The target is a 4'-phosphopantetheinyl transferase superfamily protein from Thermomonas.

Target sequence: MTATPLDFAIGALQCRWHAMPAHARAQDIATGWLRDVAGDTAADGLHRDARGRPRLAQGDISWSHSHGRLLIAYAASGRLGIDAESRTRHANPLRIARRFFATEEVAVLEALDGDARQFAFLRMWCAKEAVLKADGRGIAFGLEKLVFDTAGDGLRMLRCDPALGRIEDWRLHLIAPEPDYIAVLAATD

Starting minibinder sequence: LKEIVERLRALVRALKEIYNELKAILEPGEEDEDAMYDVVEAIIKVYKVFEKANKRLREIERRQ

Predicted structure:
Amino acid sequence: MTATPLDFAIGALQCRWHAMPAHARAQDIATGWLRDVAGDTAADGLHRDARGRPRLAQGDISWSHSHGRLLIAYAASGRLGIDAESRTRHANPLRIARRFFATEEVAVLEALDGDARQFAFLRMWCAKEAVLKADGRGIAFGLEKLVFDTAGDGLRMLRCDPALGRIEDWRLHLIAPEPDYIAVLAATD
Amino acid sequence: LKEIVERLRALVRALKEIYNELKAILEPGEEDEDAMYDVVEAIIKVYKVFEKANKRLREIERRQ
Repeated sequence: MTATPLDFAIGALQCRWHAMPAHARAQDIATGWLRDVAGDTAADGLHRDARGRPRLAQGDISWSHSHGRLLIAYAASGRLGIDAESRTRHANPLRIARRFFATEEVAVLEALDGDARQFAFLRMWCAKEAVLKADGRGIAFGLEKLVFDTAGDGLRMLRCDPALGRIEDWRLHLIAPEPDYIAVLAATD
Repeated sequence: LKEIVERLRALVRALKEIYNELKAILEPGEEDEDAMYDVVEAIIKVYKVFEKANKRLREIERRQ
């Protein structure tokens, strides 16, 4: 039984979500899909920059292969980063946040427990990864360099290092492509 | 110094690839998830070394 790929749009972003086929490479799938949605010129222009990040001649592409699933997104213009994570992960959120997150985010997580803490942590982690992938430096830049509010079931950037631009330059989309997964897509012009 | 900067950049890239491979194959609840986050810490630390070396390289090149 093979899950059918799900193509969808979020604003100007074109997206695909599906189960990762055995022995497939994420880049091969993403390139093939890019050719289908944006044509040969776009797909043939796909290359990796000095940091190893996929780049296009125009617009941007990003993908995340997480726990047997693949999320791909394409934007015709601007910069784009995405991250997908399993909600049933058993990571120790406080141990991880104390190592990598900003102090105010750690305090929020300390005040939560159980599933609420896990879900807040995953939204913070996904958002940080998505923004930092769009920037191109990735998690190496420093996860503490940007801070998110996860009150309720929401997600909003509270501040970021000036090297990442202004808060208002970032558009964030929090989605649940399957019940056991979440994803964040981050776009900027 | 240029060769060292290039090797550090390649190392950061390789560590990122390992992190993504672990993330792709780990099952929820597996006890070795701590290793994945240890790789994240390695990425951050090696990148800081890379930044310092690269900054020094640019300073040397600017003295031309």

All structures described here, and every gain, loss or neutral effect, are computed rather than measured.

The first round, Tyr37His, alters a residue in the binder's second helix that lies against the target's Ala91, Ile96, Phe100 and Trp125 and hydrogen-bonds through its backbone to Arg99. The variant is predicted to bind far more loosely than the starting design, which remains the template. No reliable placement emerges, but histidine is plausibly too small and polar for this hydrophobic patch.

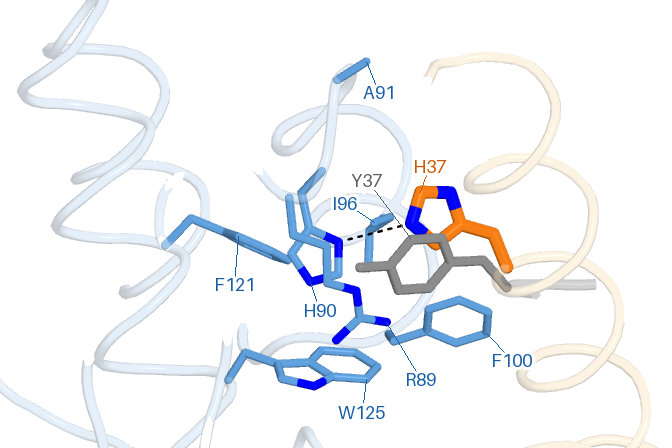
Tyr37His near the target's Ile96, Phe100 and Trp125, with the old side chain gray, the new one orange and target residues blue. In every panel, a dashed line is a polar contact in that particular model; the text goes by what most predictions agree on, which may be fewer bonds.

Ile44Glu replaces a second-helix side chain resting on the target's Phe100. With it, predicted affinity is lower, and the template stands. The glutamate still reaches Phe100 but sits near the target's Glu144, so repulsion between like charges is a likely cause.

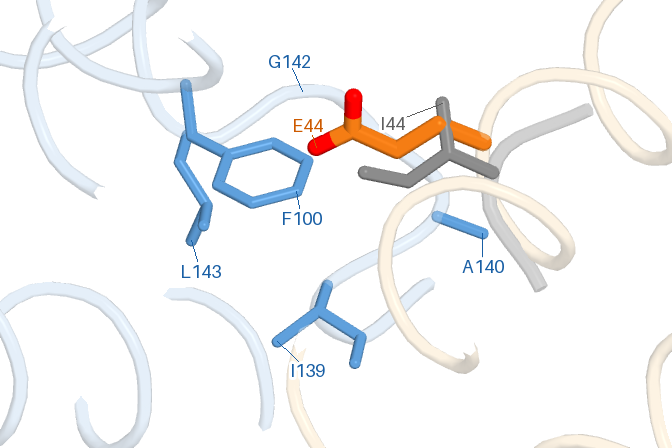
Ile44Glu beside the target's Phe100, Ile139 and Ala140.

In the first helix, Tyr19Thr removes a ring whose hydroxyl hydrogen-bonds to the target's Trp125 and Glu129. Modelled binding drops sharply, and the substitution is discarded. The model cannot position this variant with confidence; threonine also carries a hydroxyl, but presumably cannot reach either partner.

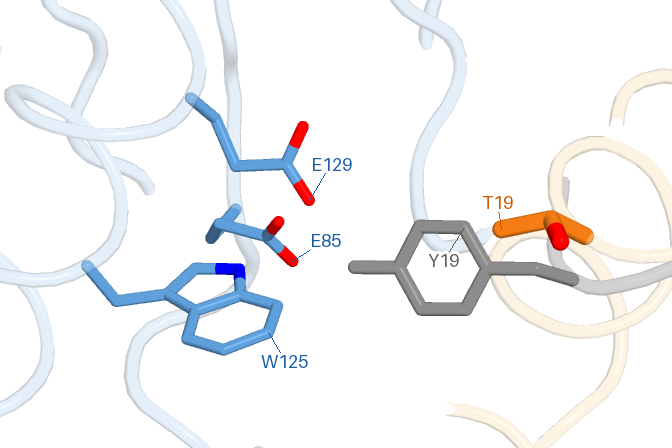
Tyr19Thr with the target's Glu85, Trp125 and Glu129.

Glu27Leu falls in the loop between the binder's helices, where the glutamate only grazes the target's His67. The prediction is indistinguishable from the template's, so glutamate stays. Leucine settles against His67, but the binder's Lys23 loses its packing on the target's Glu85, and these small changes may cancel.

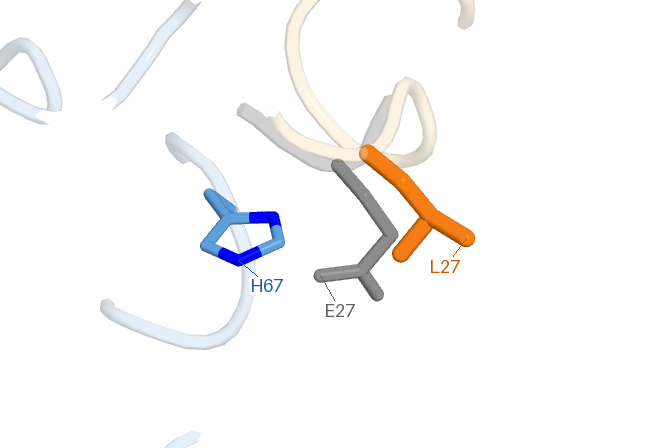
Glu27Leu next to the target's His67.

Tyr47His exchanges a second-helix ring that leans on the target's Ala140. Expected affinity is essentially unchanged, and the template is retained. Histidine makes the same contact, suggesting that a smaller, more polar ring suffices here.

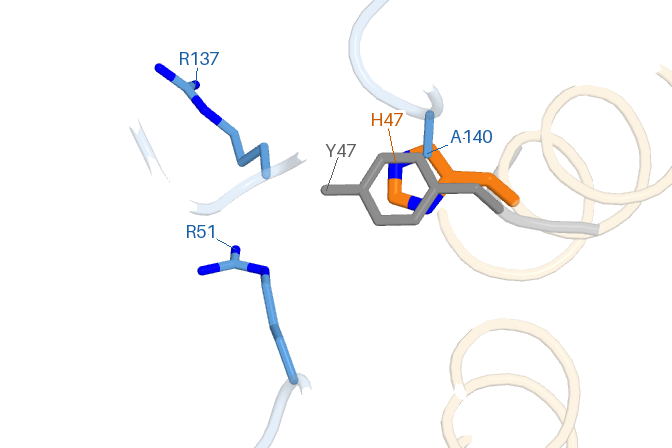
Tyr47His with the target's Arg51, Arg137 and Ala140.

Asp34Tyr alters a second-helix residue that forms a salt bridge with the target's Arg95. Binding falls in the model, and aspartate is kept. Tyrosine lies against Arg95 and hydrogen-bonds to it, which probably does not make up for the lost charge pairing. The binder's Tyr19 also gives up its bond to the target's Trp125.

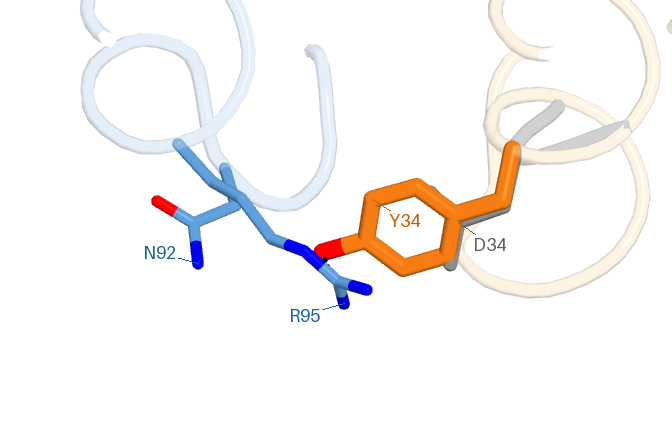
Asp34Tyr near the target's Asn92 and Arg95.

Lys23Arg changes a first-helix lysine that forms salt bridges with the target's Asp83 and Glu85, hydrogen-bonds to Ser64 and the backbones of His67 and Ala84, and rests on Ser66. The variant is computed to be far weaker and is set aside. Its position on the target is uncertain. Since the charge is conserved, the likely problem is fitting a broad guanidinium group where lysine's compact tip sits.

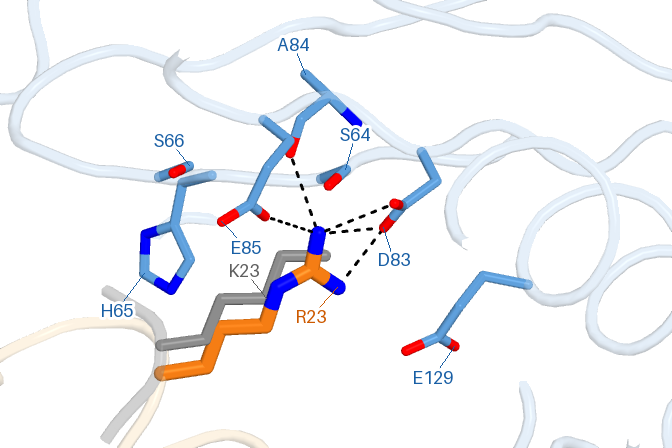
Lys23Arg among the target's Ser64, Asp83, Glu85 and Glu129.

Pro28Arg replaces the loop proline that nestles against the target's His67 and Thr88. Predicted affinity is much lower, so proline remains. No dependable complex is obtained, though losing the rigid ring may free the loop from the shape that suits this surface.

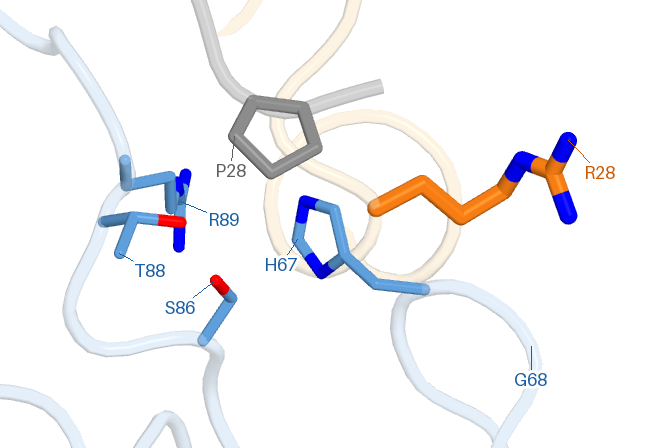
Pro28Arg near the target's His67 and Thr88, with the variant superposed on the earlier design's pose.

Ala24Tyr enlarges a residue at the end of the first helix that touches the target's His65 and makes backbone-to-backbone hydrogen bonds with His67 and Gly68. Modelled binding declines steeply, and the template is unchanged. The variant finds no convincing placement, probably because backbones this close leave no room for an aromatic ring.

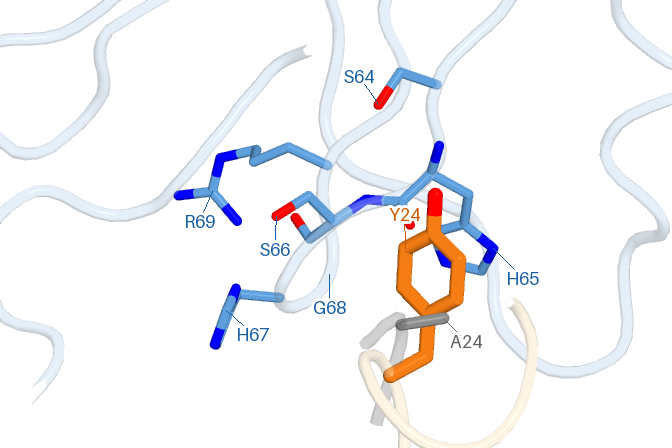
Ala24Tyr near the target's His65, His67 and Gly68, with the variant superposed on the earlier design's pose.

Ile44Gln returns to the isoleucine on the target's Phe100. This variant is predicted to bind more tightly and becomes the template. Glutamine hydrogen-bonds to the backbone of the target's Ile139 and packs against Ala140, while the binder's Leu26 and Tyr37 gain hydrogen bonds to the target's Arg89 and His90, respectively. The contrast with the similarly shaped glutamate suggests that the site rewards a neutral amide, which can donate a hydrogen bond without repelling Glu144.

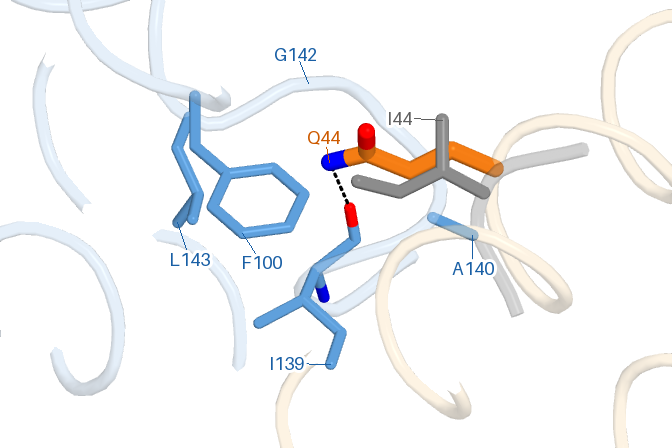
Ile44Gln beside the target's Phe100, Ile139 and Ala140.

Tyr37Ser removes the ring that now bonds to the target's His90 and lies against Ile96, Phe100 and Trp125. Expected affinity is lower than the new template's, and tyrosine is retained. Serine touches only Arg99 and Phe100, and the binder's Lys23 loses its hold on the target's Ser64, Ser66 and His67. Together with the histidine result, this implies that the patch needs a large, mostly hydrophobic side chain.

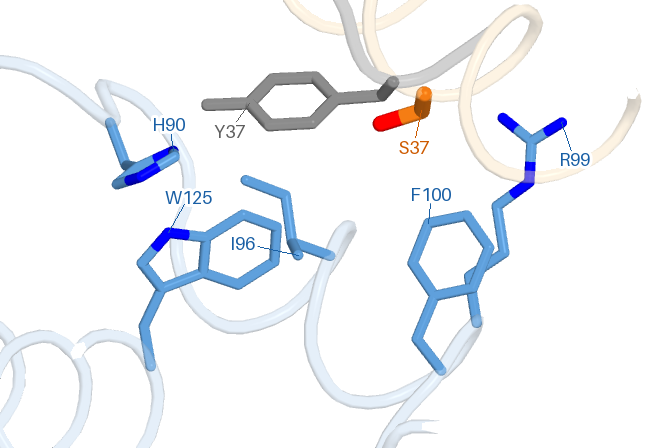
Tyr37Ser with the target's His90, Ile96, Arg99, Phe100 and Trp125.

Asn54Asp lies far along the second helix, where asparagine makes no lasting contact with the target. Computed binding holds steady, and the template stays. Aspartate is equally uninvolved, which probably explains why the added charge matters so little.

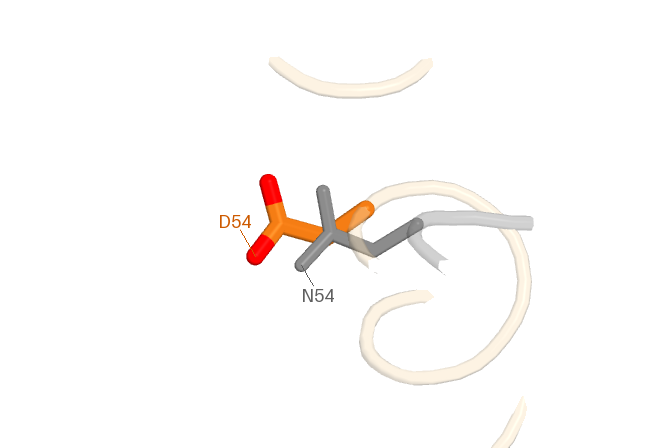
Asn54Asp, with no target residue near enough to be drawn.

Pro28Asp revisits the loop proline, now seated against the target's His67, Ser86 and Thr88. The variant is predicted to be far looser than the template and is dropped. The binder shifts, leaving aspartate just brushing the target's His65, while the binder's Arg13 and Lys16 lose contacts with the target's Arg51, Gly52 and Arg137. Both charges fare badly here, which points to proline's shape and rigidity as the important features.

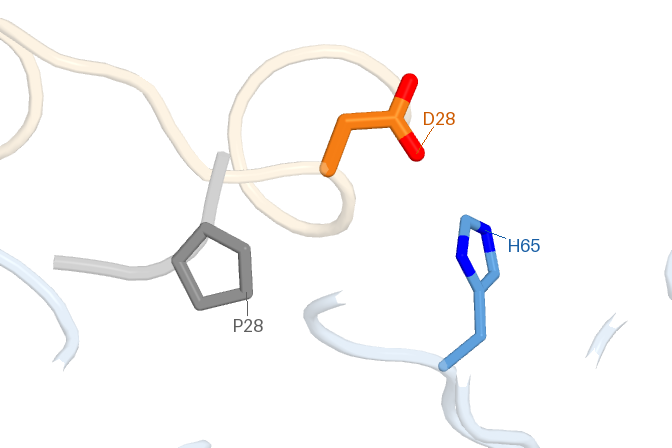
Pro28Asp near the target's His65, with the old binder superposed on the new pose.

Leu26Glu changes a loop residue whose backbone hydrogen-bonds to the target's Arg89. Predicted affinity is higher, and this design, which also carries Gln44, becomes the template. Glutamate lies against the target's His67 and Gly68, and the binder's Ala24 regains a backbone hydrogen bond to Gly68, although some neighbouring packing is lost. The loop may simply sit better; no salt bridge appears to account for the gain.

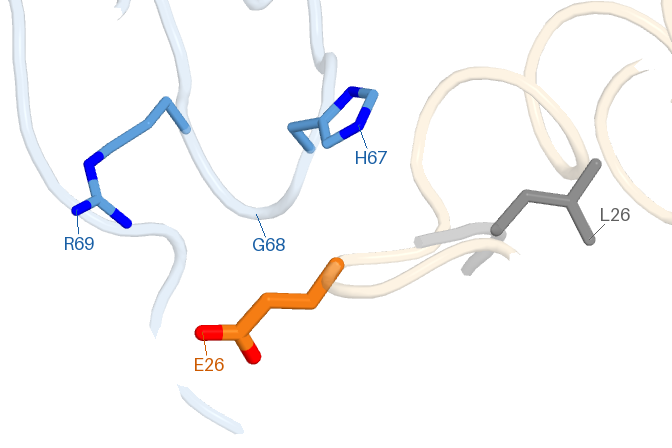
Leu26Glu near the target's His67, Gly68 and Arg69, with the old binder superposed on the new pose.

Glu33Ile replaces a residue early in the second helix that rests on the target's Arg89 and His90 and hydrogen-bonds to the backbones of His90 and Ala91. Modelled binding drops heavily, so glutamate stays. Isoleucine meets Arg95 and Ile96 instead, and the binder moves, its Arg13 leaving the target's Ala50 to Gly52 for the like-charged Arg48. A hydrocarbon side chain cannot accept hydrogen bonds, so an anchor is probably lost.

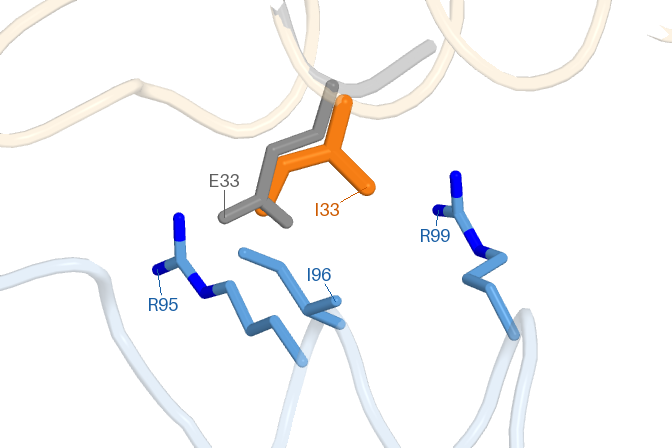
Glu33Ile near the target's Arg95, Ile96 and Arg99, with the old binder superposed on the new pose.

Asp34Glu lengthens an acidic side chain that, in this template, scarcely reaches the target's Arg95. The two designs are predicted to bind about equally, and aspartate is kept. Glutamate restores the salt bridge, but the binder's Ala24 and Glu26 lose contacts with the target's Gly68 and His67, respectively, perhaps offsetting the benefit.

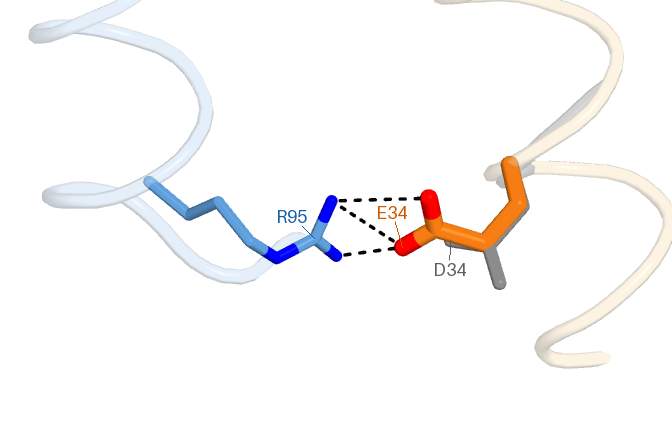
Asp34Glu beside the target's Arg95.

The best design overall is Leu26Glu+Ile44Gln, which is predicted to bind far better than the starting design, with a confidently modelled interface.

Final sequence: LKEIVERLRALVRALKEIYNELKAIEEPGEEDEDAMYDVVEAIQKVYKVFEKANKRLREIERRQ

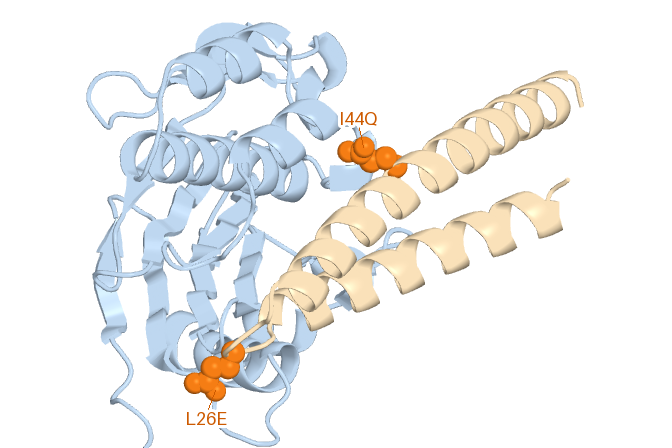
The final complex, with the target pale blue, the binder pale orange and the substituted side chains, Glu26 and Gln44, as orange spheres.

The predictions favor a binder that meets this target's polar sites with precisely sized side chains. In the first helix, position 23 calls for lysine to enter the acidic cluster of the target's Asp83, Glu85 and Glu129, position 19 for a tyrosine that reaches Glu129, and position 24 for a small residue beside His65. In the loop, the preference is for glutamate at 26 and proline at 28, both against the target's His67. The second helix is best served by a hydrogen-bond acceptor such as glutamate at 33 for the target's His90 and Ala91 backbone, tyrosine at 37 over Ile96, Phe100 and Trp125, and glutamine at 44 for the Ile139 backbone. Either acidic residue suits position 34, near the target's Arg95.

The binder's Arg13 and Lys16 also bond to the target's backbone, Asp38 and Glu41 pair with its Arg99, and Val40 and Ile43 cover its Ile139, although none of these is varied. Positions 27, 47 and 54 tolerate the substitutions tried. The predictions argue against bulkier residues at 23 or 24, smaller ones at 19 or 37, a charged replacement for Pro28, a hydrophobic residue at 33, tyrosine at 34, and a negative charge at 44.